# Designing a minibinder against SecB

The target is the protein-export protein SecB from Rhodospirillaceae.

Target sequence: MSEPTNAAGGGQEQPPLVINFQYARDVSFEAPHAPGIYMEMRSAPEISVNVDVQAHPIDEGRGLYEVRLKLGAEGKLGEKVAFIAELDYGAAVTVNASEDHRYPLLLVEAPRHMFPFARNILADMTRDGGFPPIVLQPIDFVALFRQRVQAAQQAKQAAGTPPAGGGNGGAA

Starting binder: GPSDRTARVTGEEEDGIVRFTAIMRDGDEEEELLFEIPTAFIDPNDPSLVERTIRYMLKLLFGEEYDVIYERQ

A model of the two together, with the target as the first chain:
């Protein structure tokens, strides 16, 4: 089996990001009030969702990174938690871009490609749990990244207020 | 214009993370932003890399070109 010579003789149209393979790192589902919660279900649970993206080097010399797309979902019936679903979905990716573009590509572009698959896994988890399947709307990963920056800003502002009598005294 | 947008950036490295503080100016408006980039993705001792990375990141986040100036670490 020979490696096909790519058409890159005079071309340079390497994709900036290549998804090499994808995998579920962790799949977790629980229905803490089963079986009674199913008798109380008169409508679909109210869903709240949390999304996070992380990137870690595998082999920097080869431009090889792991991206983890973490999806969390909680379904509630009134005040009761009907289910909690968590997915840690990974991909090994190759970055064919300059060093300064690497991190944004991993946090924005990689999860765009991963999301449809992670979404289907989450839908299957909730269906198998006996609930209506969650079908997430598309996520704007640029907006998610922006929210992450803004959250860090808010955390710093809160931390700048001393928690318990400590202060930045201004003294040396 | 684009020349009205600057970002003065300082960074502190701790535990494999560089925590950047950017003082962003857009005309008469000034705003402080904080963000973290793992050292696996940025070398705080390479000012050119820091400036290019943050410029690209700000363009992605805000759709605007910022003149990024990285000051002492």
């Amino acid at each position: 089996m020979s490696e096909p010579t790519n058409a890159a003789g005079g071309g340079q149209e390497q994709p900036p990001l290549v998804i090499n393979f994808q995998y579920a790192r962790d799949v977790s589902f629980e229905a803490p009030h089963a079986p009674g919660i199913y008798m109380e279900m008169r409508s679909a649970p109210e869903i709240s969702v949390n999304v996070d993206v992380q990137a870690h080097p595998i082999d920097e010399g080869r431009g090889l990174y792991e991206v983890r797309l973490k999806l969390g979902a909680e379904g509630k019936l009134g005040e009761k938690v009907a289910f909690i679903a968590e997915l840690d979905y990974g991909a090994a990716v190759t970055v064919n871009a300059s060093e300064d573009h690497r991190y944004p590509l991993l946090l924005v572009e990689a999860p765009r490609h991963m999301f449809p698959f992670a979404r289907n896994i989450l839908a299957d988890m909730t269906r198998d749990g006996g609930f209506p399947p969650i079908v997430l709307q598309p996520i704007d990963f640029v907006a998610l990244f922006r929210q992450r920056v803004q959250a860090a800003q808010q955390a710093k502002q809160a931390a700048g207020t001393p928690p318990a009598g400590g202060g930045n005294g201004g003294a040396a | 214009g684009p020349s009205d947008r600057t970002a003065r950036v300082t960074g502190e490295e701790e535990d494999g993370i560089v925590r950047f503080t950017a003082i962003m100016r857009d005309g008469d408006e000034e705003e402080e932003l904080l963000f973290e980039i793992p050292t696996a993705f940025i070398d705080p001792n390479d000012p050119s890399l820091v400036e290019r990375t943050i410029r690209y990141m700000l363009k992605l986040l805000f759709g605007e070109e910022y003149d990024v100036i990285y000051e002492r670490q």

All structures and outcomes here come from computational prediction, not from an assay.

## A40->N and Y56->K

Is this mutant predicted to outperform the starting binder, our first reference?

Prediction: No, it underperforms badly, with no reliable pose. In the reference, the binder's loop residue A40 rests on target P57, and its helix residue Y56 lies against target H101 and P104. Trading that ring for a flexible, charged chain plausibly spoils the packing, though N40 may share the blame.

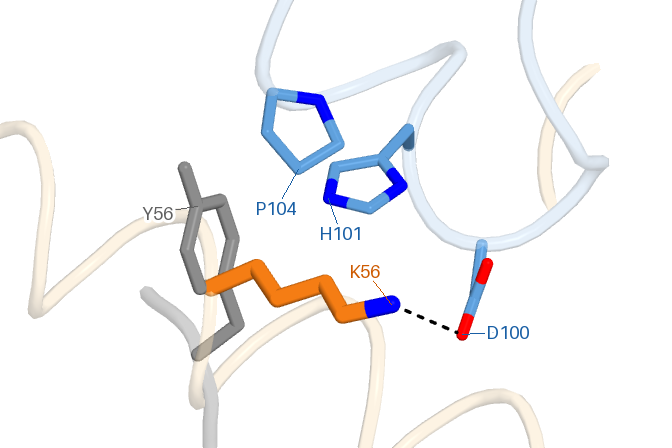
Y56->K near target D100, H101 and P104, with the old side chain gray, the new one orange and target residues blue. Here and below, any dashes link polar atoms that lie close in one sampled model; the discussion ignores those that don't recur across predictions.

## D4->G and I37->E

With budget only for predicted gains in binding, does this mutant qualify?

Prediction: It qualifies and becomes the reference. On the binder's third strand, I37 packs against target Y103; E37 keeps that contact, adds a hydrogen bond to it and forms a salt bridge with target R148. Binder L34 also gains a backbone hydrogen bond with target V149. Loop position 4 makes no lasting contact either way, but the two changes cannot be judged separately.

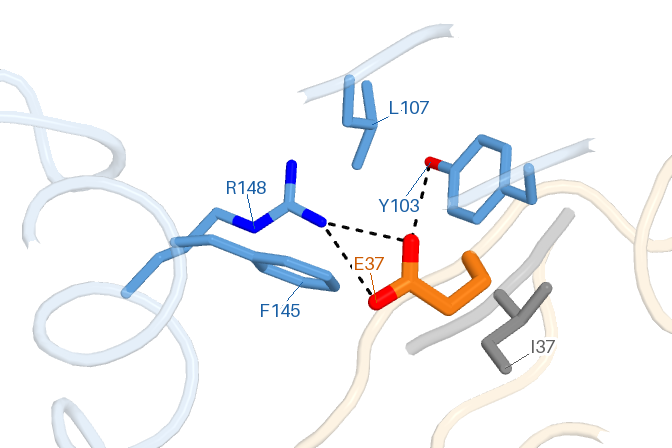
I37->E with target Y103, L107, F145 and R148.

## L34->F

Could you tell me whether this change improves predicted affinity?

Prediction: No, it drops sharply, and no dependable pose emerges. Besides its backbone bond, the binder's strand residue L34 packs against A152 on a target helix. A rigid ring is probably too bulky here and may push the strand away.

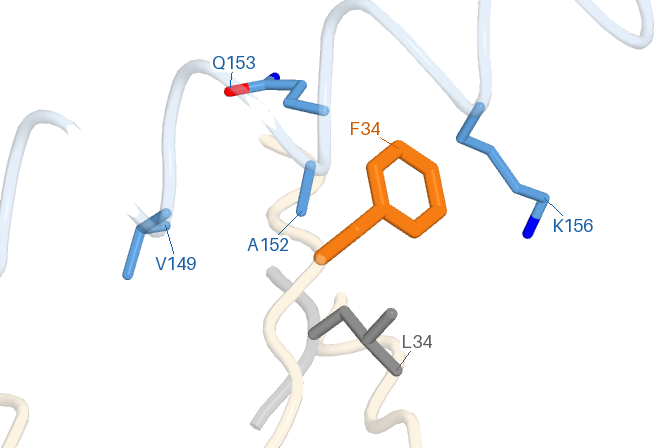
L34->F beside target V149, A152, Q153 and K156.

## R8->E and A40->P

What is the predicted effect on binding?

Prediction: Positive, making this the reference. Binder A40 only grazes target P57 and E60, P40 only grazes E60, and position 8 on the first strand has no stable contact. Elsewhere, binder E12 and L34 gain contacts with target K156, while P38 and F41 lose some packing. Proline may stiffen the loop, or the charge reversal may help; contacts at the changed positions do not explain the gain.

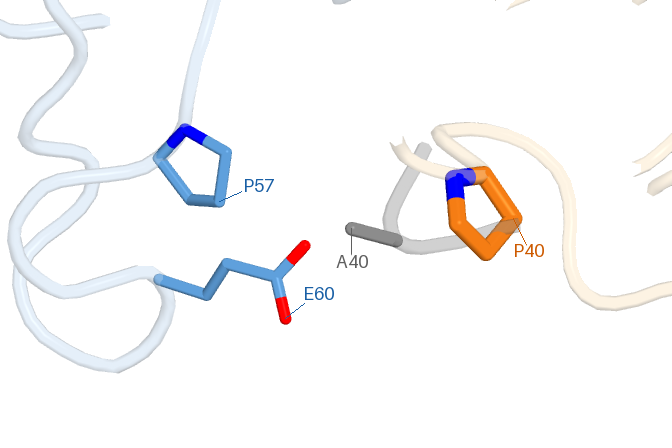
A40->P near target P57 and E60.

## L33->V, I54->M and E64->K

Does predicted binding get worse or better with this mutant?

Prediction: Better, most likely, so all three changes carry forward. Binder V33, whose branched shape suits a strand, touches target V149 and Q150 just as leucine does. In the binder's helix, M54 reaches target Y103, which I54 does not, while loop position 64 stays out of contact. The added nonpolar packing may help, though no change is isolated. Meanwhile, binder E37 loses its hydrogen bond and packing with Y103.

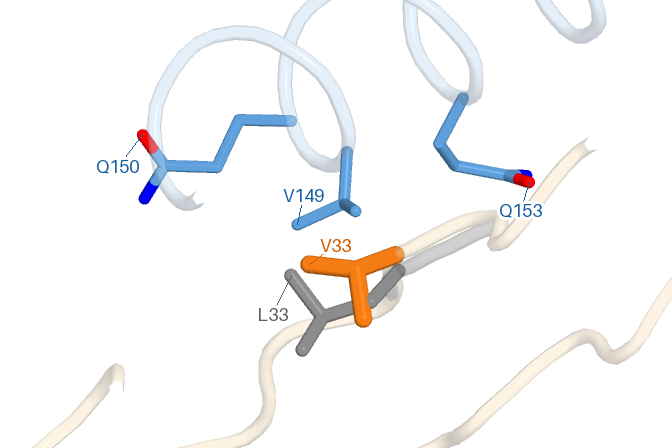
L33->V against target V149, Q150 and Q153.

## E31->D, R52->F and L61->R

What are these changes predicted to do to the interaction?

Prediction: They loosen it greatly, leaving no trustworthy pose. In the reference, binder strand residue E31 hydrogen-bonds to target Q150. From the binder's helix, R52 forms a salt bridge with target D100, and L61 packs on target F145 and R146. Aspartate has less reach and phenylalanine cannot pair with an acid, while R61 would put a positive charge beside R146. Any of these could be responsible.

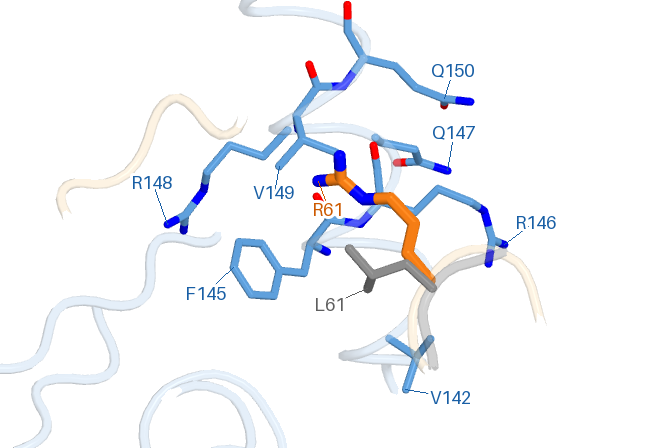
L61->R, overlaid on the reference pose, with target V142 and F145 through Q150.

## E37->I

Is this mutant expected to outperform the reference?

Prediction: Yes, it outperforms and takes over as the reference. Binder E37 by now only brushes target Y103, whereas the restored isoleucine packs against it, although binder F35, E36 and I42 lose contacts. A nonpolar side chain seems to suit the ring in this setting. The earlier gain with glutamate may have depended on its surroundings, or come from D4->G.

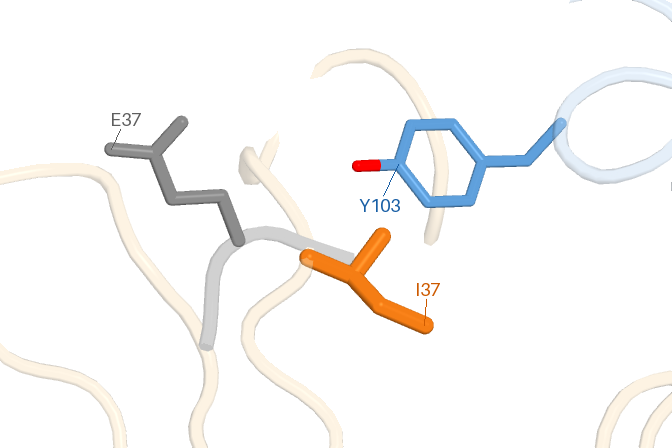
E37->I beside target Y103.

## F41->Y, Y56->F and L61->V

If only predicted improvements earn a place in the budget, does this mutant qualify?

Prediction: It doesn't; computed binding falls steeply and the pose is different. The binder's loop residue F41 nestles among target A55, H56, P57, Y65, R102, Y103 and L106, while Y41 keeps only P57 and Y103. Binder F56 retains its contacts and adds target L105. The shorter V61 keeps target F145 and gains V108, but loses V149 and R146, including a backbone hydrogen bond. The pocket may not accommodate a hydroxyl, though the losses at 61 could matter as much.

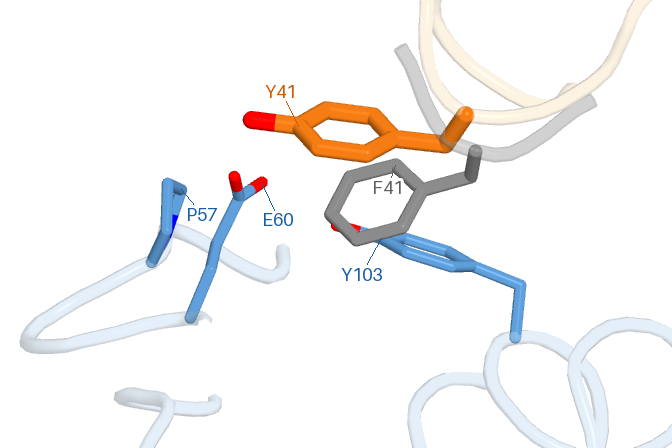
F41->Y with target P57, E60 and Y103, the old binder overlaid on the new pose.

## E32->N

Would you tell me whether predicted affinity improves with this change?

Prediction: No, it is about steady, and the reference stays. Binder E32, on the third strand, packs against and hydrogen-bonds to target Q153. N32 loses the bond, keeps the packing and touches target P163. Neither the charge nor the bond appears essential.

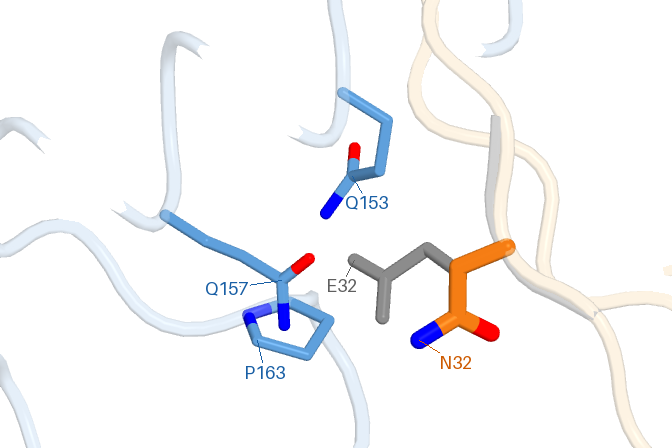
E32->N near target Q153, Q157 and P163.

## E31->H and V33->F

What, is the expected effect on binding?

Prediction: Negative, and strongly so, with no credible pose. Binder E31 hydrogen-bonds to target Q150, and V33 fits against V149 and Q150. Two rings may crowd the strand where it meets this target helix, though either alone might be enough.

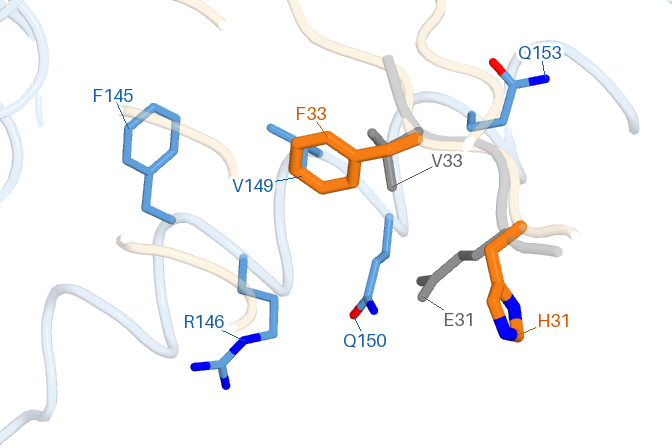
V33->F and E31->H, overlaid on the reference pose, with target F145, R146, V149, Q150 and Q153.

## L49->F, L60->Q and F62->I

Is binding expected to get worse or better here?

Prediction: Much worse, most likely; the binder finds no reliable placement. All three positions lie in its helix. L49 packs on target E99 and D100, L60 skims target P104, V108 and V142, and F62 covers target R146, V149 and Q150. Added bulk at 49, a polar group facing nonpolar residues at 60 and the lost ring at 62 are all plausible causes.

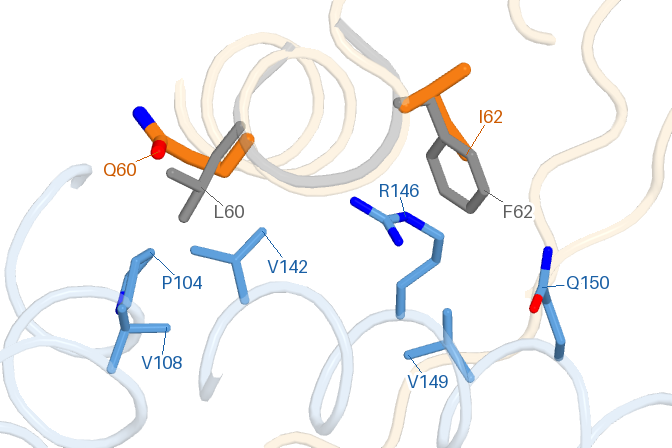
L60->Q and F62->I, overlaid on the reference pose, with target P104, V108, V142, R146, V149 and Q150.

## E31->I, E32->Y and L60->M

What does this mutant do to the modelled interaction?

Prediction: It loosens it severely, and no convincing pose remains. Binder E31 and E32 hydrogen-bond to target Q150 and Q153, while L60 makes only glancing contact. Isoleucine cannot make the first bond, and methionine is a mild substitution. Since N32 does without the second bond, any harm from tyrosine more likely reflects its bulk.

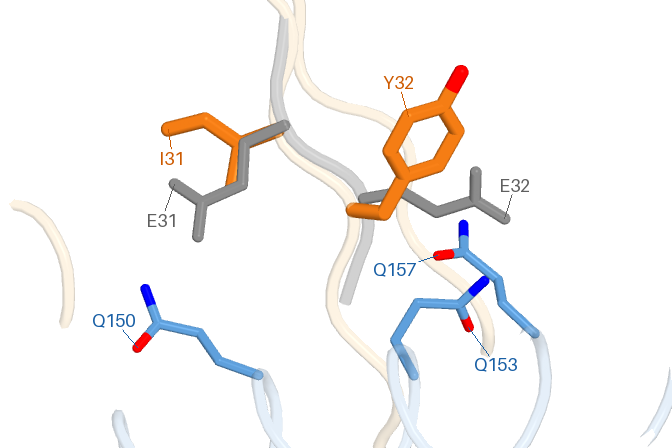
E32->Y and E31->I, overlaid on the reference pose, with target Q150, Q153 and Q157.

## P40->L and F62->N

Does this mutant outperform the reference in predicted binding?

Prediction: No, it underperforms by a wide margin and has no dependable pose. Binder P40 now rests on target P57, and F62 on target R146, V149 and Q150. Leucine may relax the loop next to binder F41, while small, polar asparagine cannot replace a broad aromatic face. Their effects cannot be separated.

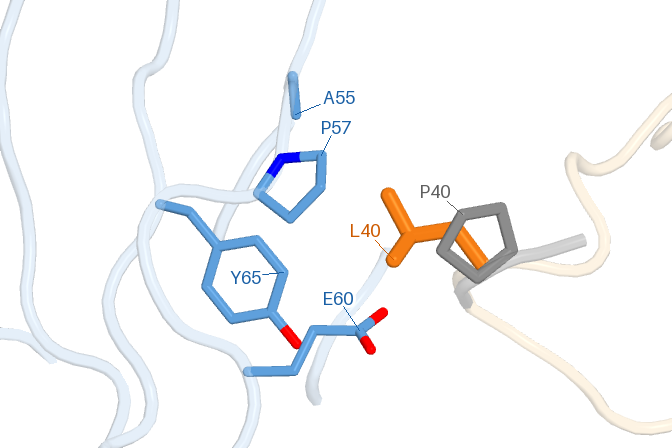
P40->L near target A55, P57, E60 and Y65.

## E32->Y and F41->Y

On a budget reserved for predicted gains, does this pair qualify?

Prediction: It doesn't; modelled binding goes far down, without a trustworthy pose. The changes affect both binder E32's contact with target Q153 and binder F41's pocket between target Y65 and Y103. Each tyrosine also appears in an earlier heavy loss, so both are suspect and neither is singled out.

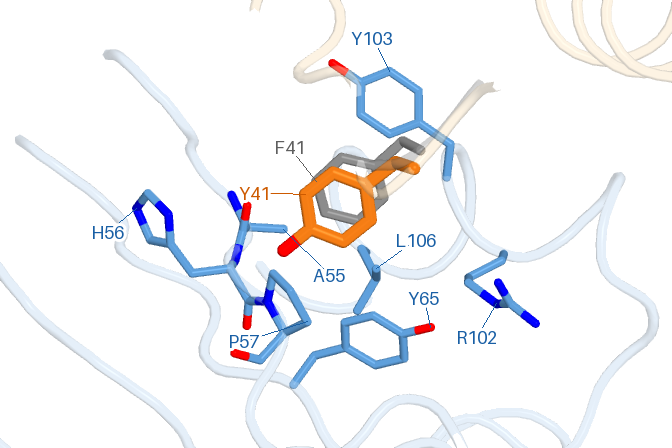
F41->Y among target A55, H56, P57, Y65, R102, Y103 and L106.

## F41->G and Y56->F

Could you say whether these changes improve computed affinity?

Prediction: No, it drops, and the pose shifts. Binder G41 vacates the pocket and hardly reaches target Y103, while F56 keeps target H101 and P104 and adds L105. Binder T21, E31 and E32 lose hydrogen bonds, as E12 and E31 gain salt bridges with target K156 and R146. The missing ring is the likelier cause. This loss is smaller than either involving Y41, but the accompanying changes differ.

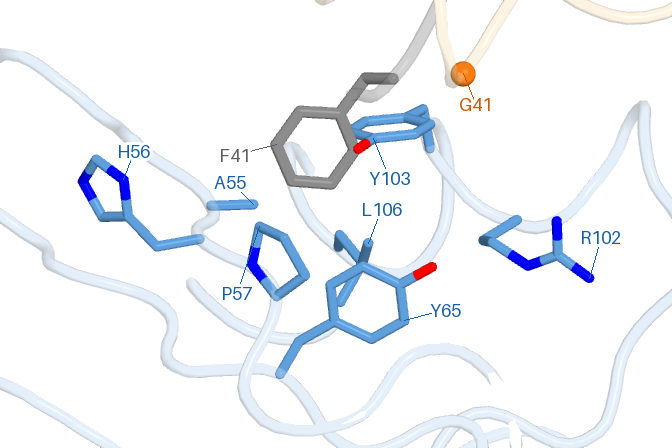
F41->G among target A55, H56, P57, Y65, R102, Y103 and L106.

## T21->D, E32->V and V33->A

How do these changes affect predicted binding?

Prediction: Neutral, so the reference is kept. On the binder's second strand, D21 replaces threonine's hydrogen bond to target K156 with a salt bridge and packing. Binder V32 still packs on target Q153 but loses the hydrogen bond. Binder A33 keeps only target V149, and E31 lets go of target Q150. This edge seems to tolerate small side chains, though the salt bridge may offset some losses.

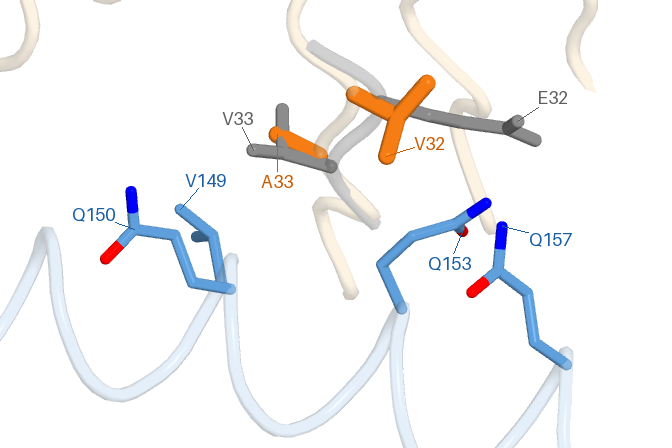
E32->V and V33->A with target V149, Q150, Q153 and Q157.

## E32->Y and V33->L

Does modelled binding get worse or better with this pair?

Prediction: Far worse, most likely, with no credible pose. In the reference, binder E32 meets target Q153, and V33 meets V149 and Q150. Leucine at 33 packs on those same two residues in earlier designs, so suspicion falls on Y32. Every mutant carrying it loses its pose, though it is never tested alone.

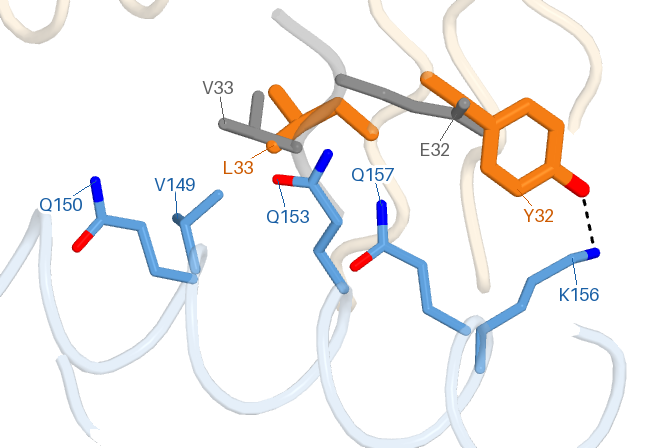
E32->Y and V33->L, overlaid on the reference pose, with target V149, Q150, Q153, K156 and Q157.

## The final design

The best design is the reference established by E37->I. It carries D4->G, R8->E, L33->V, A40->P, I54->M and E64->K, has a confidently modelled interface, and is predicted to bind far better than the starting binder.

Final binder: GPSGRTAEVTGEEEDGIVRFTAIMRDGDEEEEVLFEIPTPFIDPNDPSLVERTMRYMLKLLFGKEYDVIYERQ

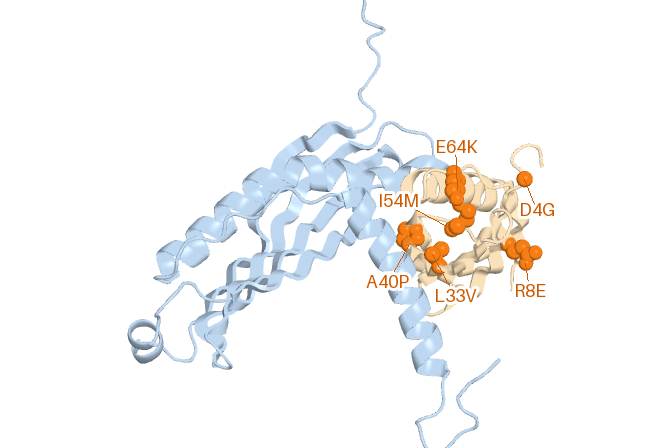
The final complex, with the target pale blue, the binder pale orange and side chains that differ from the start as orange spheres.

## What the predictions favor against SecB

Around target Y103, the predictions favor nonpolar packing: phenylalanine at binder position 41 to fill the pocket, isoleucine at 37 and prolines at 38 and 40. Mutants with tyrosine or glycine at 41 lose ground.

Along the target helix from F145 to K156, they favor leucine at binder position 34, a compact aliphatic residue at 33, and the hydrophobic F35, M57, L61 and F62. Binder positions 21 and 32 appear more forgiving, with either threonine or aspartate able to meet target K156. Binder E31 is worth keeping, although its hydrogen bond seems dispensable. Against target E99 to P104, the best design retains binder L49, R52, T53 and an aromatic ring at 56.

Avoid rings at binder positions 31 through 34, and charged or polar replacements at 56 and 60 through 62. Of these warnings, only L34->F rests on a single change; the rest are inferred from combinations.